Designing a nanobody against a Geoalkalibacter HPt domain-containing protein

The target is an HPt domain-containing protein from Geoalkalibacter: MSSNTLPPPVDLTDLIEDLGSQKSVISSLIEQFNIDCPRYVRTLNEAICQKDGAKIEKTAHSMKSLLGIFQALQAYALAEEVEQRGRENKFEGIDALAVELNQEVERVQTYLARF

The starting nanobody is: QVQLQESGGGLVQAGGSLRLSCAASGSTGSIISAGWYRQAPGKEREFVAGIILGRVTDYADSVKGRFTISRDNAKNTVYLQMNSLKPEDTAVYYCAVSTTFHGADLLFTEEGYDYWGQGTQVTVSS

In silico complex, binder last:
């Protein structure tokens, strides 16, 4: 069997199984993701700059929920870690973590643009 | 368009378990998000648990570790497994669903659901 050592940034299997006859719904989910992500990135960067743990937690939670819709597991795990650090008010190294998250979100967006 | 029917409520002793079901019928659209809410006598309705397509779930702090929300796509049905029940869990439980996505800010809020069930009574005796 073929290797799976380089998984794609999303897994659309469940989404397509659930909504396979409703391609316009899938397209609107992707469109809403593309609208929301720049806003969440800005909000997250502002919250990190202000060391506002509650806002970091809330913003990362919203990002995590969106990423879960597409089963974007790598980006999801990064958002979850950012969320936890916000909850615990642990800001050391959070800038680097947020950069990783944003890069993985861009990978998700690029992948979804081909739909 | 979509009609929701809750079932599985009833009377149970403290420490016991119940499984609520919420069957959706009507429109051909798939459930995007689903949730359970509850209202005890004299109190405001409160969020219990929610689930979105895939594996995204959320729970009220008061039920974390005791309640599990799940769904069966083939049956268009949402479940709430309630374990280690306490008298304070006594309430009417309502199922809520949406077949459209209203944005991440409304996830797991009442405003994010389009259809609501009639409710099923859960009574936990001490």
């Amino acid at each position: 069997m073929s290797s799976n050592t380089l998984p794609p940034p999303v897994d659309l299997t469940d989404l397509i199984e659930d909504l396979g006859s409703q391609k316009s719904v899938i397209s609107s989910l992707i469109e809403q993701f593309n609208i929301d992500c720049p806003r969440y990135v800005r909000t997250l960067n502002e919250a990190i700059c202000q060391k506002d743990g509650a806002k970091i937690e809330k913003t990362a939670h919203s990002m995590k929920s969106l990423l879960g819709i597409f089963q974007a597991l790598q980006a999801y795990a990064l958002a979850e870690e950012v969320e936890q650090r916000g909850r615990e008010n642990k800001f050391e190294g959070i800038d680097a973590l947020a950069v990783e998250l944003n890069q993985e979100v861009e990978r998700v967006q690029t992948y979804l643009a081909r739909f | 368009q979509v009609q929701l029917q809750e079932s599985g409520g009833g009377l149970v002793q403290a420490g016991g378990s119940l499984r609520l079901s919420c069957a959706a019928s009507g429109s051909t659209g798939s459930i995007i998000s689903a949730g359970w809410y509850r209202q005890a006598p004299g109190k405001e309705r409160e969020f219990v648990a929610g689930i979105i397509l895939g594996r995204v779930t959320d729970y009220a702090d008061s039920v974390k570790g005791r309640f599990t929300i799940s769904r069966d796509n083939a049956k268009n049905t949402v479940y709430l497994q309630m374990n280690s029940l306490k008298p304070e869990d006594t309430a009417v439980y309502y199922c809520a669903v949406s077949t459209t996505f209203h944005g991440a800010d409304l996830l797991f809020t009442e405003e994010g659901y389009d259809y609501w069930g009639q409710g099923t009574q859960v009574t936990v005796s001490s």

All structures and binding outcomes described here are computed predictions, and none has been measured.

The first step makes Leu53→Lys/Asp58→Glu in the binder's CDR2, where Leu53 rests against target Asp18 and Leu19, and Asp58 grazes target His61. The pair is predicted to diminish binding and is dropped. Lys53 forms a salt bridge to Asp18 but leaves Leu19, while Glu58 hydrogen-bonds to His61. The new polar contacts may not repay the lost hydrophobic packing.

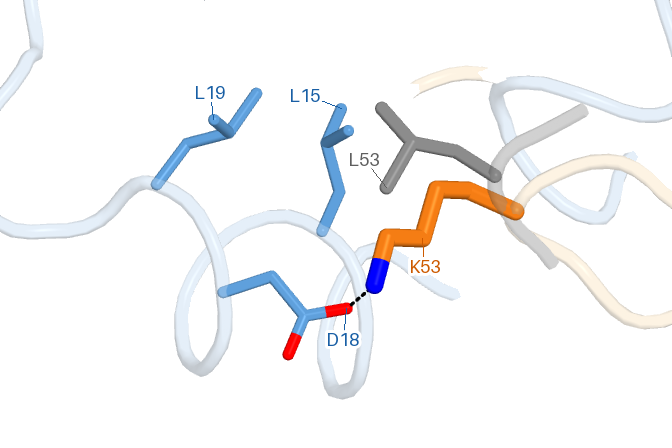
Leu53→Lys, with the old side chain in gray, the new one in orange, and target Leu15, Asp18 and Leu19 in blue. Only one of the repeated predictions is pictured each time, with dashes for its possible hydrogen bonds; the description keeps to bonds found in a majority of the models.

Next comes Phe101→Pro/Leu107→Gln in CDR3. Phe101 sits among target Leu29, Gln32, Leu66 and Ile69, and Leu107 brushes target Ser65. Predicted binding is about unchanged, so the starting design stays. Pro101 meets target Val25, Ser28 and Leu29, and Gln107 remains peripheral. A new backbone hydrogen bond from binder Ala104 to target Asp36 may help offset the missing ring.

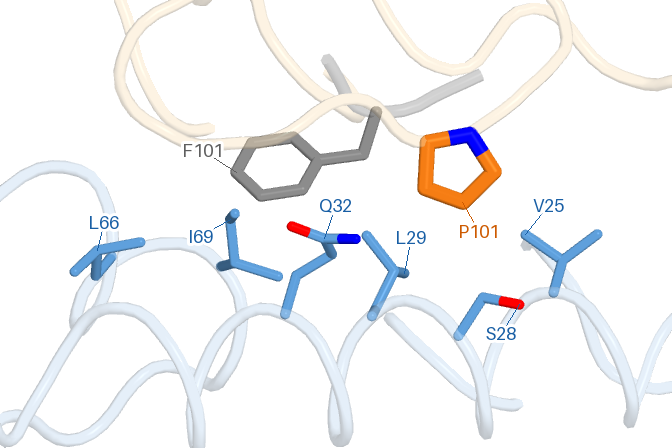
Phe101→Pro, with target Val25, Ser28, Leu29, Gln32, Leu66 and Ile69.

Ser30→Pro/Leu53→Val replaces a CDR1 serine that hydrogen-bonds to target Gln22 and the Asp18 backbone, along with the leucine on target Asp18 and Leu19. The modelled interaction gets stronger, and both swaps are kept. Pro30 lies against target Leu19, Gln22 and Val25, Val53 adds target Leu15, and binder Arg55 gains salt bridges to target Glu17 and Asp18. Compact nonpolar residues may let the loops settle better here, though neither swap is tested alone.

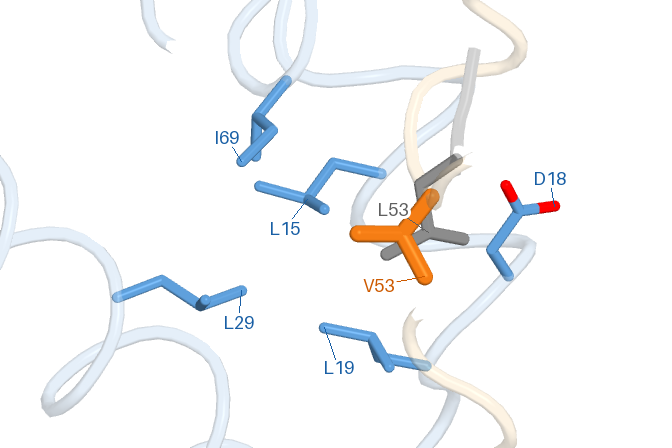
Leu53→Val, with target Leu15, Asp18, Leu19, Leu29 and Ile69.

On that design, Pro30→Tyr/Gly54→Arg changes the new proline and a CDR2 glycine whose backbone bonds to target Asp18 and Gln71. This is predicted to boost binding and becomes the best design so far. Arg54 forms salt bridges with target Asp14, Glu17 and Asp18, Tyr30 covers target Asp18 and Leu19, and binder Asp58 now hydrogen-bonds to target His61. A long, positive side chain plausibly suits that cluster of helical carboxylates, although the tyrosine may contribute too.

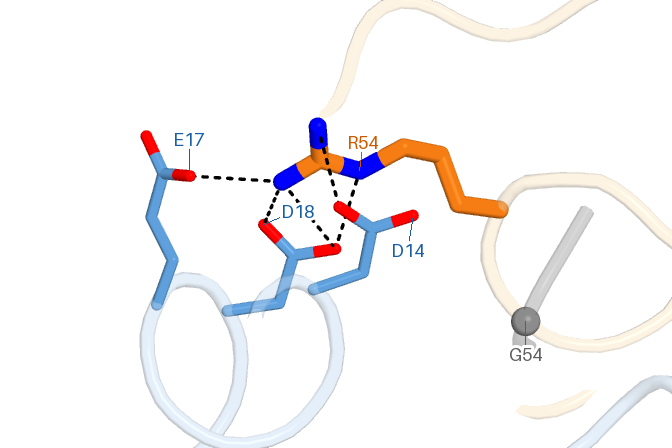
Gly54→Arg beside target Asp14, Glu17 and Asp18, with the old binder laid onto the new pose.

Back in CDR3, the next step is Asp105→Gly/Leu107→Trp. Asp105 makes a salt bridge to target Arg39 and hydrogen bonds to target Tyr40, whereas Leu107 only skims target Ser65. The variant is predicted to bind worse and is set aside. The pose shifts, with the Gly105 backbone bonding to target Ser62 and Trp107 reaching target His61 and Ile69. Losing the acidic anchor probably costs more than these contacts return.

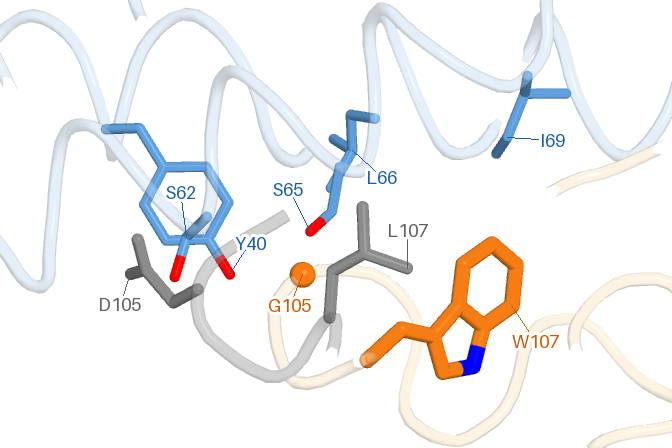
Asp105→Gly/Leu107→Trp near target Tyr40, Ser62, Ser65, Leu66 and Ile69, with the old binder laid onto the new pose.

Gly29→Ser/Val56→Tyr/Phe108→Asn spans all three binder loops. Gly29 has no stable partner, Val56 sits on target Ser65 and Gly68, and Phe108 just reaches Ser65. The modelled interaction gets much weaker, and none of the swaps is kept. Tyr56 hydrogen-bonds to Ser65, the other two make no lasting contact, and binder Ala104 loses its bond to target Asp36 and its packing on target Tyr40. CDR3 may be disturbed, but which swap does it is unclear.

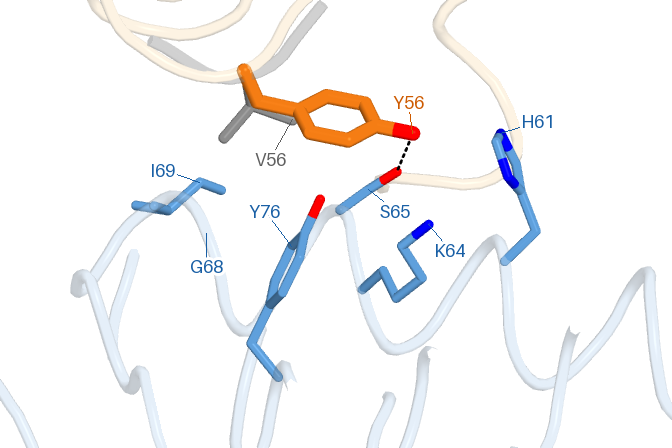
Val56→Tyr, with target His61, Lys64, Ser65, Gly68, Ile69 and Tyr76.

Tyr30→His/Asp58→Gly alters the ring on target Asp18 and Leu19 and the carboxylate bonded to target His61. It is predicted to diminish binding sharply and is discarded. His30 hydrogen-bonds to target Gln22 and the Asp18 backbone, but Gly58 holds nothing, the pose moves, and binder Val56 leaves target Ser65. Asp58 may help keep that end of CDR2 in place.

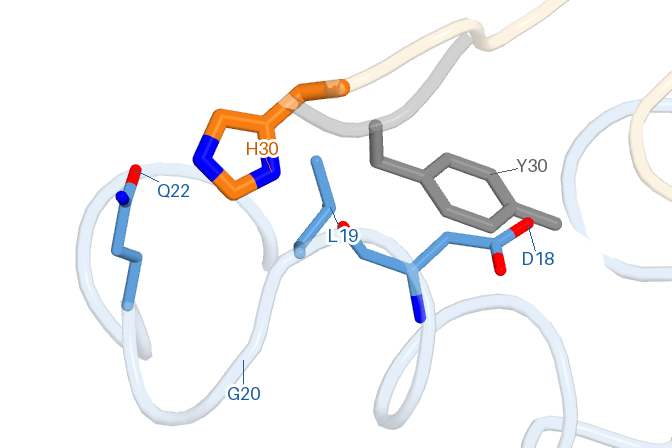
Tyr30→His beside target Asp18, Leu19, Gly20 and Gln22, with the old binder laid onto the new pose.

Arg54→Ile/Arg55→Lys follows in CDR2. Arg54 engages the target's acidic cluster, while Arg55 pairs with target Asp14 and hydrogen-bonds to target Gln71. This design is predicted to bind worse, so both arginines stay. Ile54 touches target Asp14, Leu15 and Asp18 without offering a charge, and Lys55 retains Asp14 but not Gln71. The lost salt bridges are a likely cause, and binder Asp58 also lets go of target His61.

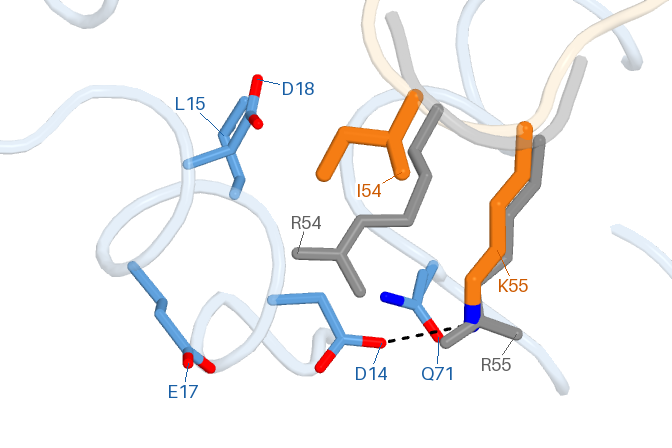
Arg54→Ile/Arg55→Lys, with target Asp14, Leu15, Glu17, Asp18 and Gln71.

Asp58→Asn/Phe101→Tyr changes the partner of target His61 and the ring among target Leu29, Gln32, Leu66 and Ile69. The modelled interaction becomes far weaker, and the pair is dropped. Tyr101 keeps the ring's contacts and adds a hydrogen bond to target Asp36, while Asn58 scarcely reaches His61. The penalty could come from losing that bond or from placing a hydroxyl at a largely nonpolar site.

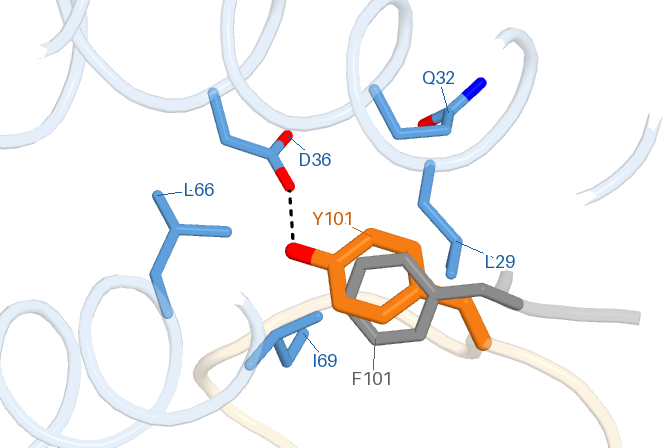
Phe101→Tyr, with target Leu29, Gln32, Asp36, Leu66 and Ile69.

In Arg55→Ser/Val56→Tyr, the outgoing arginine contacts target Asp14 and Gln71, and the valine contacts target Ser65 and Gly68. The step is predicted to diminish binding and is not carried forward. Ser55 hydrogen-bonds with target Ile69 and Gln71, and Tyr56 spreads onto target Lys64 and Tyr76. However, the salt bridge from position 55 is gone and binder Val53 comes off target Ile69, which may outweigh the wider coverage.

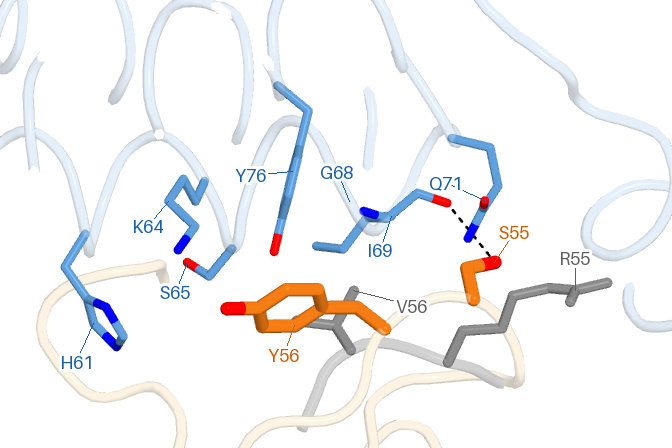
Arg55→Ser/Val56→Tyr, with target Lys64, Ser65, Gly68, Ile69, Gln71 and Tyr76.

Ile32→Met/Arg54→Ala replaces a CDR1 residue lying on target Val25 and the arginine at the target's acidic cluster. The result is predicted to bind much worse and is discarded. Met32 meets target Leu29, and Ala54 touches target Ile69 while its backbone bonds to target Asp18 and Gln71. Alanine cannot form salt bridges, which again suggests that charge matters at this position.

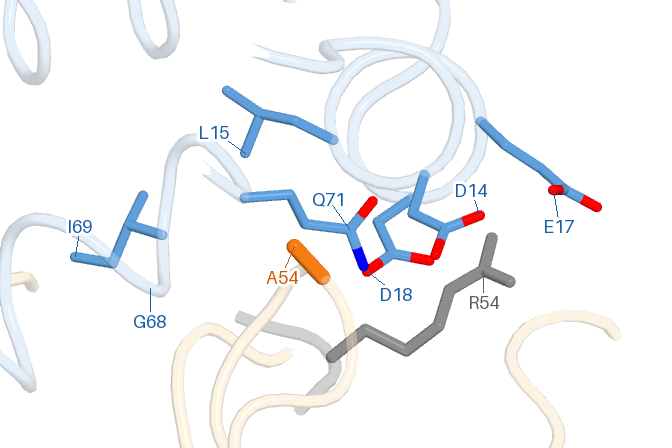
Arg54→Ala, with target Asp14, Glu17, Asp18, Ile69 and Gln71.

Arg54→Ile/Gly103→Tyr changes the same arginine together with a CDR3 glycine that lightly touches target Gln32 and Asp36. The modelled interaction gets much weaker, leaving the best design so far in place. Ile54 rests on target Asp14 and Asp18, and Tyr103 only grazes the helix carrying target Asp36 and Arg39. The lost charge probably hurts, but the contacts do not explain why the drop exceeds that of the earlier Ile54 variant.

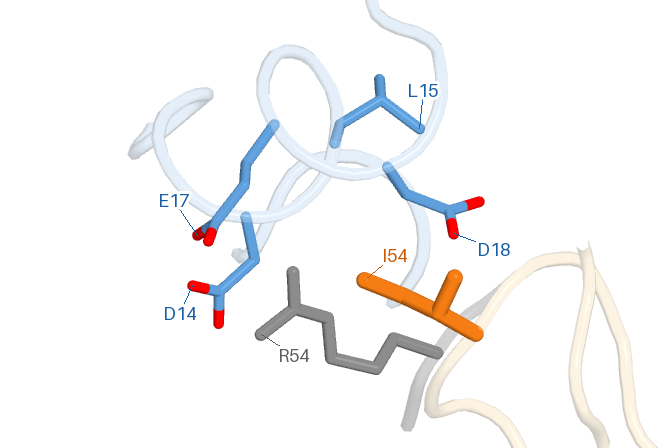
Arg54→Ile, with target Asp14, Leu15, Glu17 and Asp18.

The next step is Ile52→Leu/Ala104→Ile/Asp105→Glu. Ile52 in CDR2 touches target Ile69. In CDR3, Ala104 lies against target Asp36, Tyr40 and Leu66, and Asp105 holds target Arg39 and Tyr40. The combination is predicted to bind better and becomes the best design so far. Leu52 stays on Ile69, Ile104 keeps the alanine's contacts and adds target Ser62, and Glu105 preserves the Arg39 salt bridge while leaning on Tyr40 instead of hydrogen-bonding to it. Fuller packing at 104 is a plausible reason, though the swaps cannot be separated.

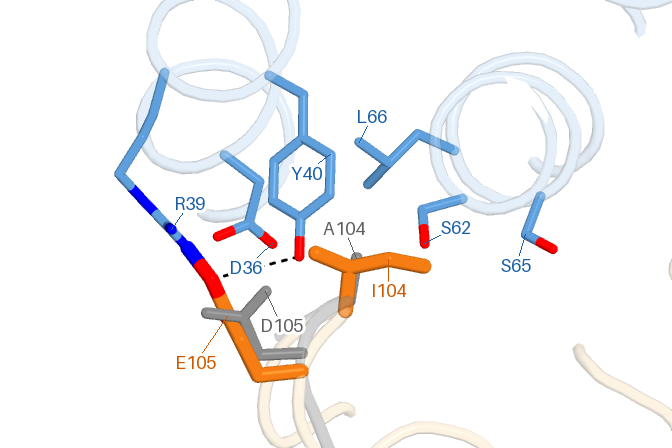
Ala104→Ile/Asp105→Glu, with target Asp36, Arg39, Tyr40, Ser62, Ser65 and Leu66.

From there, Ile32→Leu/Arg55→Lys changes the isoleucine now on target Leu29 and the arginine spanning target Asp14 and Gln71. It is predicted to diminish binding and is dropped. Leu32 still meets Leu29 and Lys55 still pairs with Asp14, but the Gln71 contact disappears and CDR3 loses some packing. Arginine's broad guanidinium group may serve both partners in a way that lysine does not.

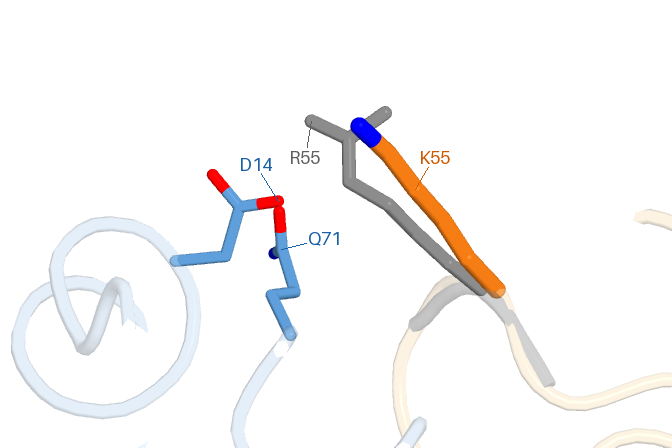
Arg55→Lys, with target Asp14 and Gln71.

Ile32→Leu/Gly103→Lys/Glu105→Thr involves that isoleucine again, the glycine near target Gln32 and Asp36, and the glutamate on target Arg39 and Tyr40. This variant is predicted to bind far worse and is set aside. Leu32 and Lys103 find no steady partner, and Thr105 sits against target Tyr40, Ser62 and Leu66 in a shifted pose. Removing an acid and adding a base near Arg39 probably spoils the charge match.

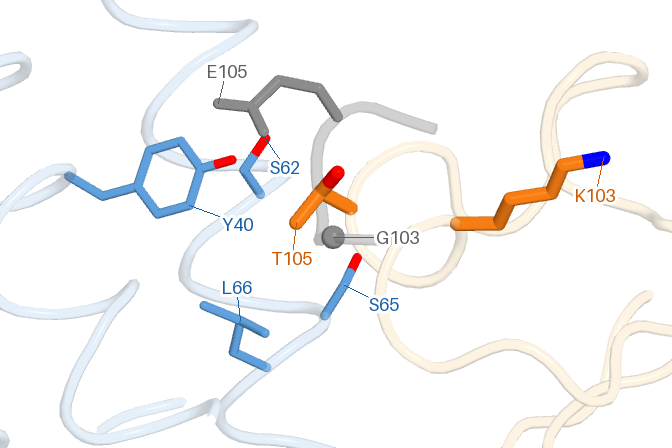
Gly103→Lys/Glu105→Thr, with target Tyr40, Ser62, Ser65 and Leu66 and the old binder laid onto the new pose.

Val53→Ile/Val56→Ile/Asp58→Leu stays within CDR2, where Val53 contacts target Leu15 and Ile69, Val56 contacts target Ser65 and Gly68, and Asp58 bonds to target His61. The modelled interaction gets far weaker, and the swaps are rejected. The binder cannot be placed reliably, so there are no new contacts to interpret. Crowding and loss of the His61 bond are only possible explanations.

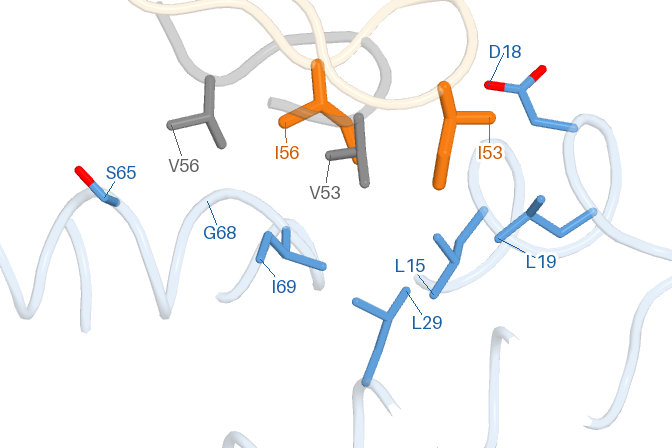
Val53→Ile/Val56→Ile, with target Leu15, Asp18, Leu19, Ser65, Gly68 and Ile69.

The best design overall carries Ser30→Tyr/Ile52→Leu/Leu53→Val/Gly54→Arg/Ala104→Ile/Asp105→Glu. It is predicted to bind far better than the starting nanobody, with a confidently modelled interface.

Its sequence is: QVQLQESGGGLVQAGGSLRLSCAASGSTGYIISAGWYRQAPGKEREFVAGILVRRVTDYADSVKGRFTISRDNAKNTVYLQMNSLKPEDTAVYYCAVSTTFHGIELLFTEEGYDYWGQGTQVTVSS

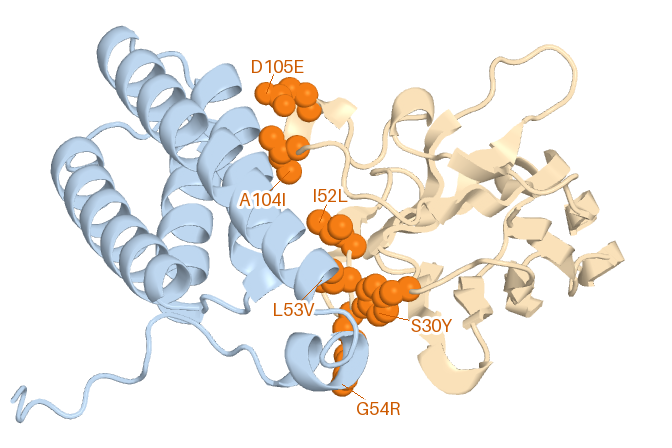
The whole final complex, with the target in pale blue, the binder in pale orange, and side chains that differ from the start as orange spheres.

For this target, the predictions favor matched charges around a hydrophobic center, with the caveat that every swap was tried alongside others. They favor arginines at binder positions 54 and 55, together covering target Asp14, Glu17, Asp18 and Gln71, an acid at 105 for target Arg39, and aspartate at 58 for target His61. Between these, they favor phenylalanine at 101 on target Leu29, Leu66 and Ile69, aliphatic residues at 32, 52 and 104, and compact valines at 53 and 56, with tyrosine at 30 over target Asp18 and Leu19. They disfavor designs that neutralize the charged anchors, shorten Arg55 to lysine, or enlarge positions 56 and 103, even when new contacts appear in exchange.